Target, an OsmC family protein from an Acidimicrobiia bacterium: MRVNLDKLRTNVEVTTSLLARDETAGHVRPKVVTHLVEDVHARSDFVQYDKEFSFACDESEGRAGKGEHPSPLRYFLSGLAFCQQVWYAKGAALAGCEIEDLRIEVRTYMDMRGEHLIDDIPQHPQWIAIEAWVESPSHSAKVLDMVDEANARCPVYGLVEKAVPIHERIHHNGVVARDTIPEGLEP

Starting minibinder: SIKLNEPEKFQQLKEMIFNKLVEAFMNLVLVAKSGKDTEETRALRARAGELIVEIAVLIPQIEAVDDSQKKLINFFKSDLEESKRLLQ

All structures and binding outcomes here are computed predictions, not measurements.

## Trial 1

Problem: What follows from changing L to M at position 30, in the binder's first helix?

Solution: The predicted effect is positive, and this design becomes the current lead. L30 rests against target D6, K7 and T10, whereas M30 only grazes T10. Binder F25 gains contact with target V14, but the contacts do not clearly explain the improvement.

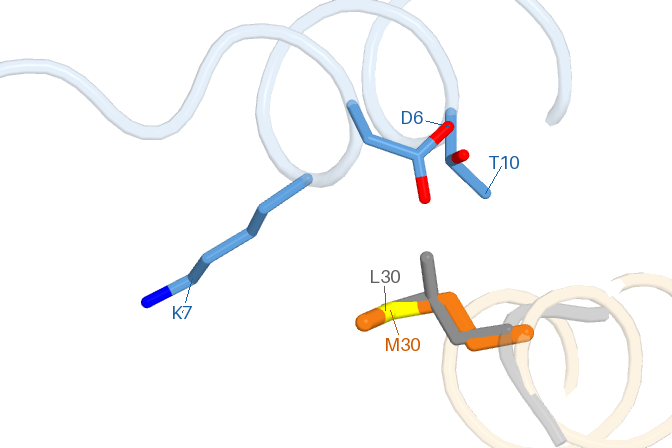
L to M at position 30 near target D6, K7 and T10, with the old side chain gray, the new one orange and target residues blue. Throughout, dashed lines are the polar contacts of just the one model drawn; only those that persist from model to model count as bonds in the text.

## Trial 2

Problem: What if M to L at position 30 accompanies D to E at position 79, in the third helix?

Solution: The predicted effect is neutral, so the current lead stays. L30 again meets target D6, K7 and T10. The longer E79 keeps the salt bridge to target R21 and also reaches target L18. A benefit there may offset the reversal at position 30.

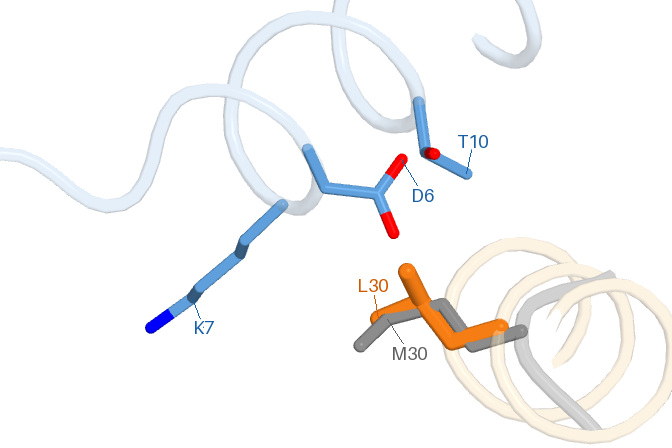
M to L at position 30, beside target D6, K7 and T10.

## Trial 3

Problem: How does the first helix take Q to W at position 11 and Q to R at position 12?

Solution: Predicted binding is about the same, and neither is kept. W11 lies against target H27 and R29 but lacks glutamine's hydrogen bond to the H27 backbone. Position 12 goes from marginal contact to nothing steady. Elsewhere, binder E15 loses its hold on target V28 and R29, while binder M26 gains target V14.

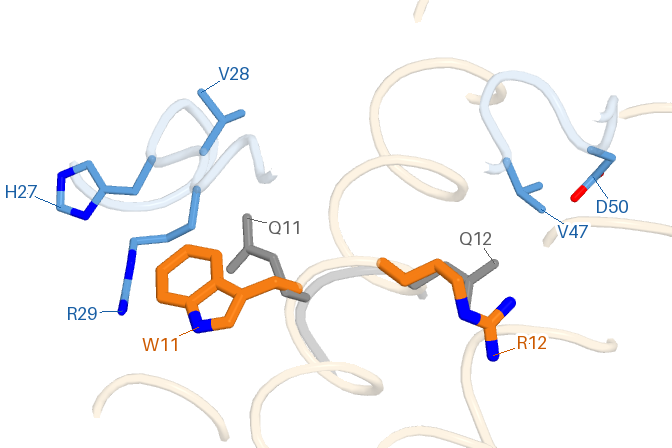
Q to W at position 11 and Q to R at position 12, with target H27, V28, R29, V47 and D50.

## Trial 4

Problem: What comes of E to V at position 8 and F to W at position 75, in the first and third helices?

Solution: This design underperforms the current lead in silico. Valine cannot form E8's salt bridge to target K31. The larger W75 hydrogen-bonds to the backbone of target R21 but leaves nonpolar L18 and A25 for polar E23 and T24. Either loss could be responsible.

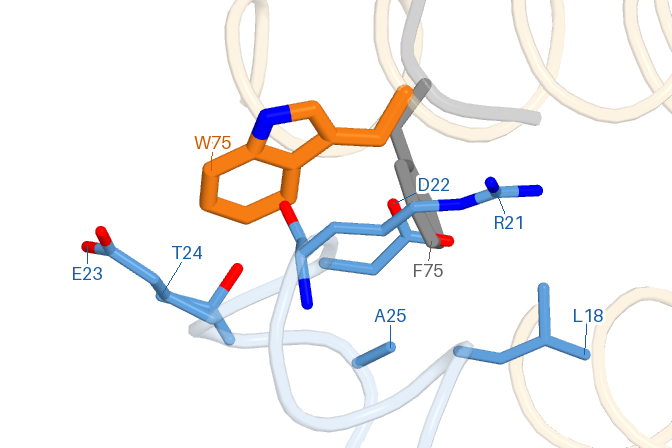
F to W at position 75, with target L18 and R21 through A25.

## Trial 5

Problem: How does V to E at position 22, in the first helix, fare alone?

Solution: The replacement is predicted to destabilize the complex. V22 sits against target L18, while E22 instead hydrogen-bonds to target T15. That bond probably cannot repay the cost of losing a hydrophobic contact and partly burying a charge.

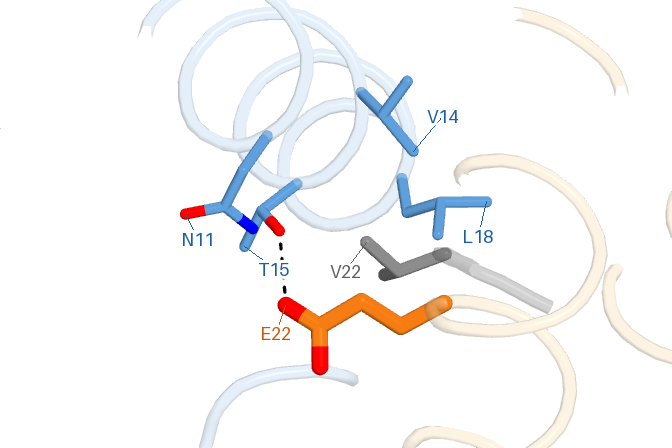
V to E at position 22, among target N11, V14, T15 and L18.

## Trial 6

Problem: What happens with L to K at position 44, in the second helix, plus D to E at position 79?

Solution: The pair outperforms the current lead in silico, and both are carried forward. E79's extra methylene again adds contact with target L18 while preserving the salt bridge to target R21. Binder M26 also gains target V14. Neither residue at position 44 steadily touches the target, although an indirect contribution remains possible.

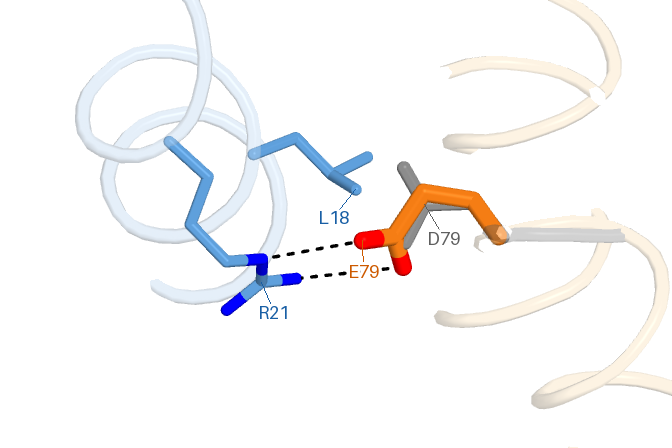
D to E at position 79, beside target L18 and R21.

## Trial 7

Problem: What does K to R at position 33, in the first helix, do?

Solution: The prediction hardly moves, and K33 stays. Arginine keeps the hydrogen bond to target T10 and adds a salt bridge to target E13, but remains near the like charge of target R9. An added salt bridge need not improve a design.

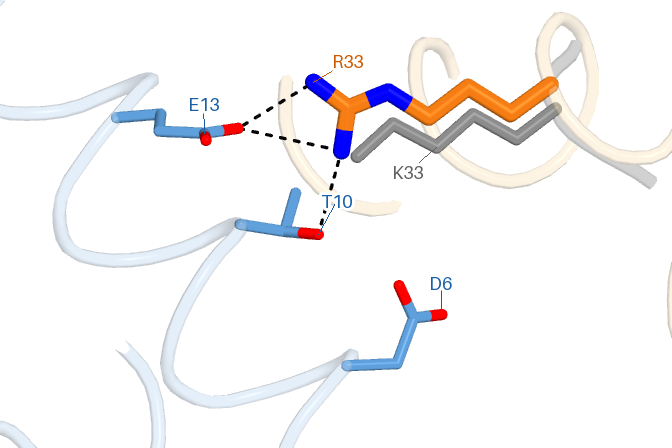
K to R at position 33, with target D6, T10 and E13.

## Trial 8

Problem: What results from F to Q at position 25 and M to R at position 26, neighbors in the first helix?

Solution: Together they are predicted to stabilize the complex, and both join the current lead. Q25 only brushes target V14 and L18, which F25 covered. R26 retains contact with target T10 and N11, trades V14 for K7, and hydrogen-bonds to N11. Binder V22 also gains target T15. Arginine's long stem and polar tip plausibly suit this polar patch, though the trial does not separate the two replacements.

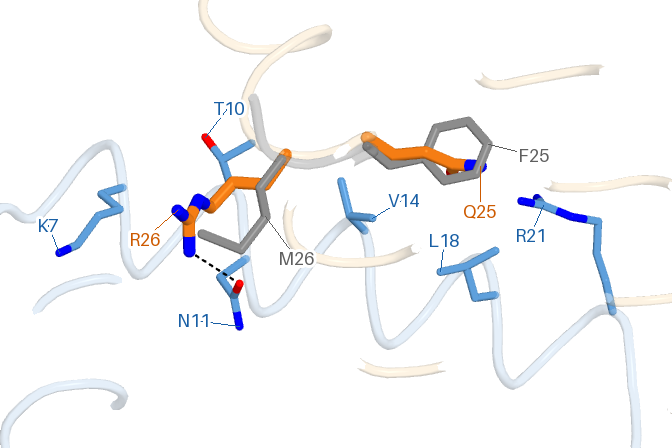
F to Q at position 25 and M to R at position 26, with target K7, T10, N11, V14, L18 and R21.

## Trial 9

Problem: How do L to M at position 21 and L to Y at position 72, in the first and third helices, perform?

Solution: The predicted effect is strongly negative. Their own contacts do not explain it: position 21 still skims target L18, and position 72 still meets target A25. However, binder V22 loses target T15 and L18, and binder K71 loses its salt bridge to target E23, suggesting that the helices sit differently.

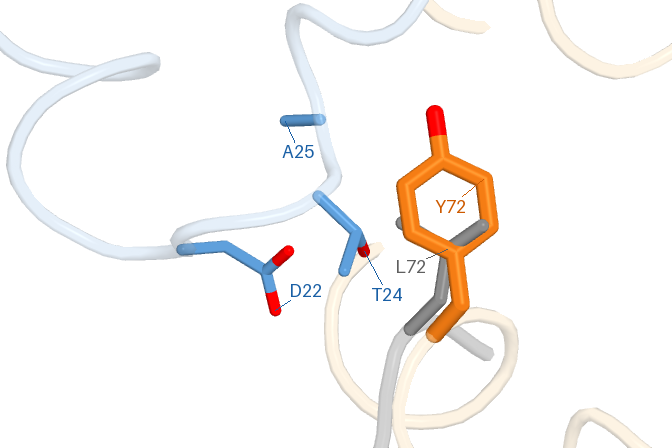
L to Y at position 72, near target D22, T24 and A25.

## Trial 10

Problem: What if two starting residues return, through R to M at position 26 and M to L at position 30?

Solution: In silico, the variant underperforms the current lead. L30 touches the same target residues as M30, but M26 loses contact with target K7 and the hydrogen bond to target N11. That makes position 26 the likelier cause, without isolating it.

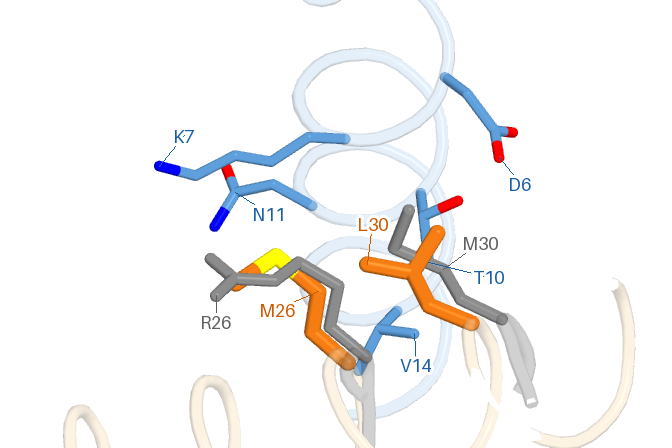
R to M at position 26 and M to L at position 30, with target D6, K7, T10, N11 and V14.

## Trial 11

Problem: What about R to M at position 26 with E to D at position 79?

Solution: This pair is predicted to destabilize the complex greatly. M26 again lacks the hydrogen bond to target N11, and the shorter D79 keeps its salt bridge to target R21 but no longer reaches L18. The steeper drop than in trial 10 suggests that glutamate's length matters.

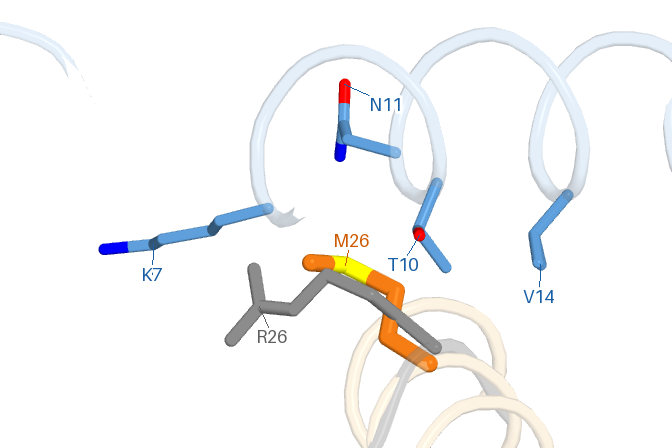
R to M at position 26, facing target K7, T10, N11 and V14.

## Trial 12

Problem: E to D at position 15 and R to K at position 26 both preserve charge in the first helix. What is the result?

Solution: The effect on predicted binding is negative. K26 still lies along target K7, T10 and N11 but makes no hydrogen bond to N11. Position 15 has only faint contacts either way, so positive charge alone seems insufficient at position 26.

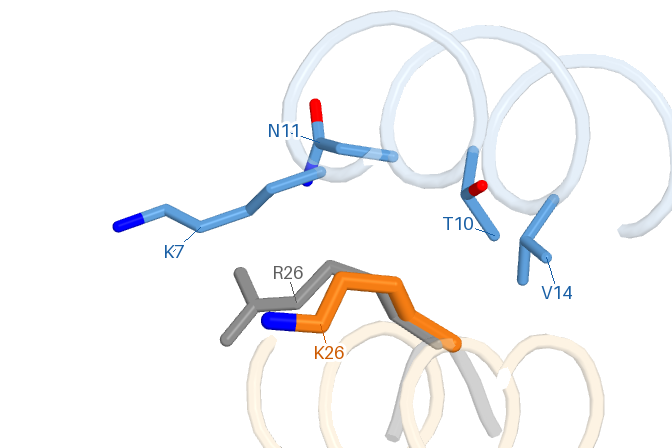
R to K at position 26, facing target K7, T10, N11 and V14.

## Trial 13

Problem: What follows from Q to L at position 12 with M to L at position 30?

Solution: The design roughly ties in silico, leaving the current lead in place. L12 finds a hydrophobic contact with target V47 that glutamine lacks, while L30 keeps target D6 and T10 but loses K7. These changes may be minor or may cancel.

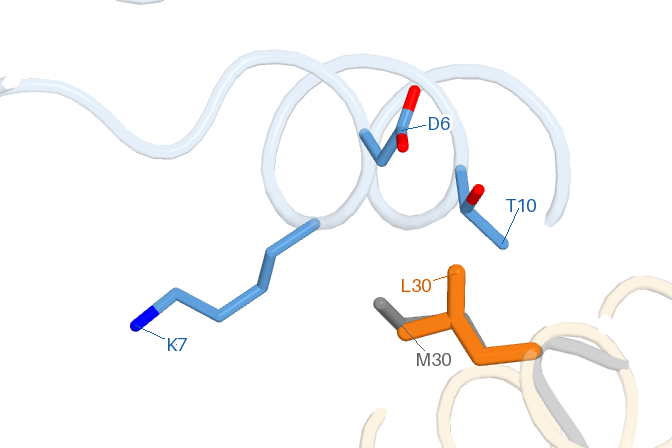
M to L at position 30, near target D6, K7 and T10.

## Trial 14

Problem: How does the first helix respond to R to E at position 26 and V to A at position 29?

Solution: The combination is predicted to destabilize the complex. E26 keeps a hydrogen bond to target N11 and even forms a salt bridge with target K7, but the small A29 scarcely reaches target T10, where valine fits closely. Lost packing may outweigh the new charge pair, though glutamate could also be at fault.

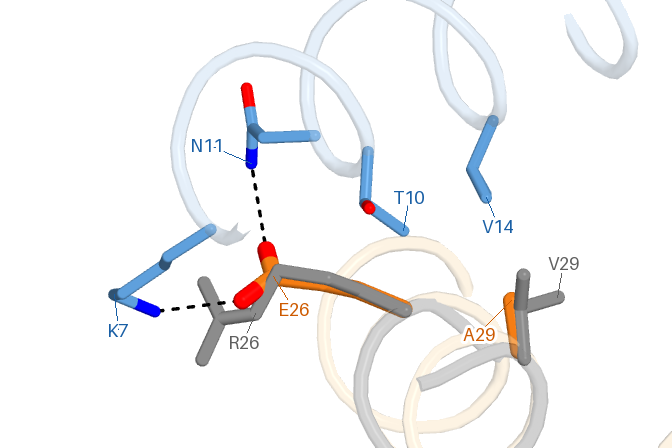
R to E at position 26 and V to A at position 29, with target K7, T10, N11 and V14.

## Trial 15

Problem: What happens when I to L at position 2, in the binder's opening loop, joins R to K at position 26?

Solution: The design underperforms by a wide margin in silico. L2 settles against target D45, F46 and V47, where isoleucine has no lasting contact. K26 again misses the hydrogen bond to target N11, and binder K14 approaches the like charge of target R29. The contacts do not fully explain why the drop exceeds trial 12's.

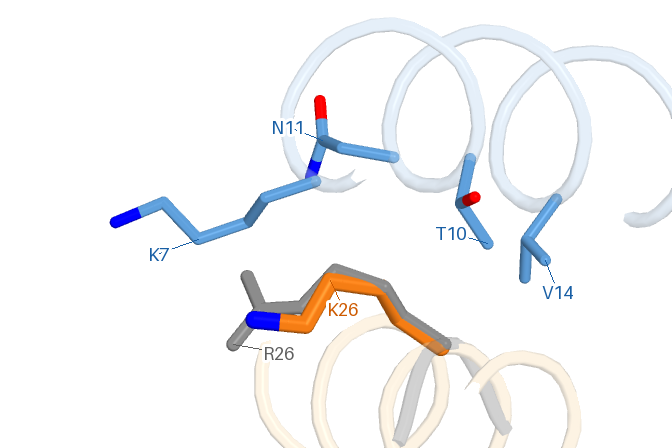
R to K at position 26, beside target K7, T10, N11 and V14.

## Trial 16

Problem: What do F to Y at position 18 and K to E at position 33, both in the first helix, produce?

Solution: A large negative effect is predicted. F18 nestles among target T15, L18, L19 and A25, while Y18 keeps only the leucines. Binder V22 and E79 also lose target L18. E33 swaps a salt bridge with target E13 for one with R9, which looks reasonable, so tyrosine's hydroxyl in a largely nonpolar site is the likelier cause.

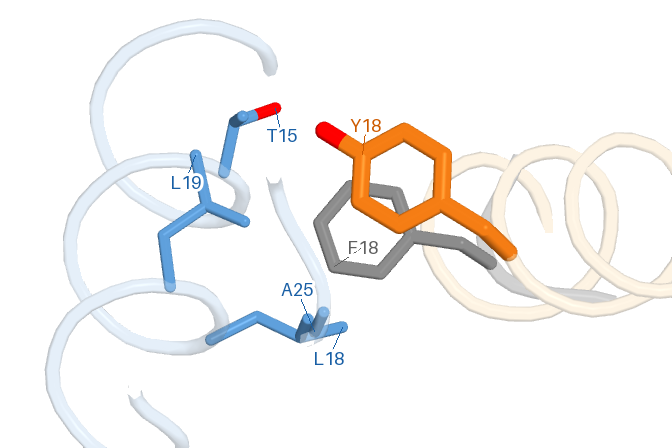
F to Y at position 18, among target T15, L18, L19 and A25.

## Trial 17

Problem: How do I to V at position 2, in the loop, and K to E at position 14, in the first helix, fare?

Solution: They are predicted to destabilize the complex severely. K14 donates hydrogen bonds to the backbone of target T24 and H27 and touches A25. Glutamate's carboxylate cannot donate such bonds and hardly meets this loop. That loss probably dominates, despite V2's new contacts with target D45, V47 and E52.

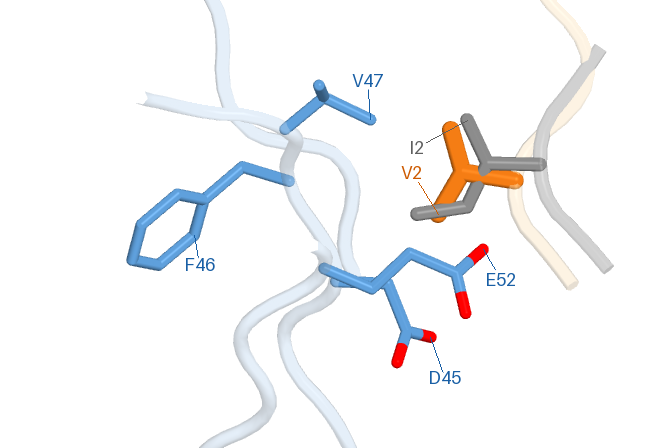
I to V at position 2, with target D45, F46, V47 and E52.

## What the target wants

The best design overall is the current lead from trial 8: SIKLNEPEKFQQLKEMIFNKLVEAQRNLVMVAKSGKDTEETRAKRARAGELIVEIAVLIPQIEAVDDSQKKLINFFKSELEESKRLLQ

It far outperforms the start in silico and has a confidently predicted interface. It carries F to Q at position 25, M to R at position 26, L to M at position 30, L to K at position 44 and D to E at position 79.

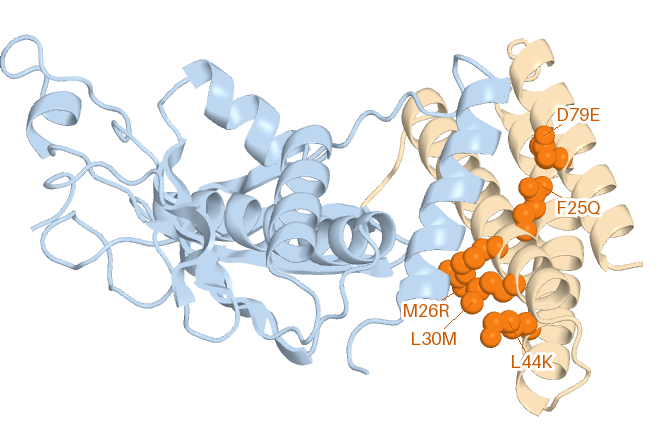
The final complex, with the target pale blue, the binder pale orange and side chains that differ from the start as orange spheres.

The predictions favor a hydrophobic center, with binder F18, V22, L72 and F75 covering the patch around target L18 and A25. Along the more polar stretch of the target helix, they favor arginine at position 26 to hydrogen-bond with target N11, with binder V29 and M30 against target T10. Around these, they favor lysine at position 14 for the target's loop backbone, and glutamate at position 79 to reach both target R21 and L18. Binder E8 and K71 add salt bridges to target K31 and E23, respectively.

The predictions disfavor a negative charge at position 22. On the less certain evidence of paired replacements, they also disfavor larger, more polar aromatics at positions 18, 72 and 75, charge reversal at 14, shorter side chains at 29 and 79, and giving up arginine at 26. Extra peripheral contacts from binder positions 2 and 12 bring no predicted gain in the combinations tried.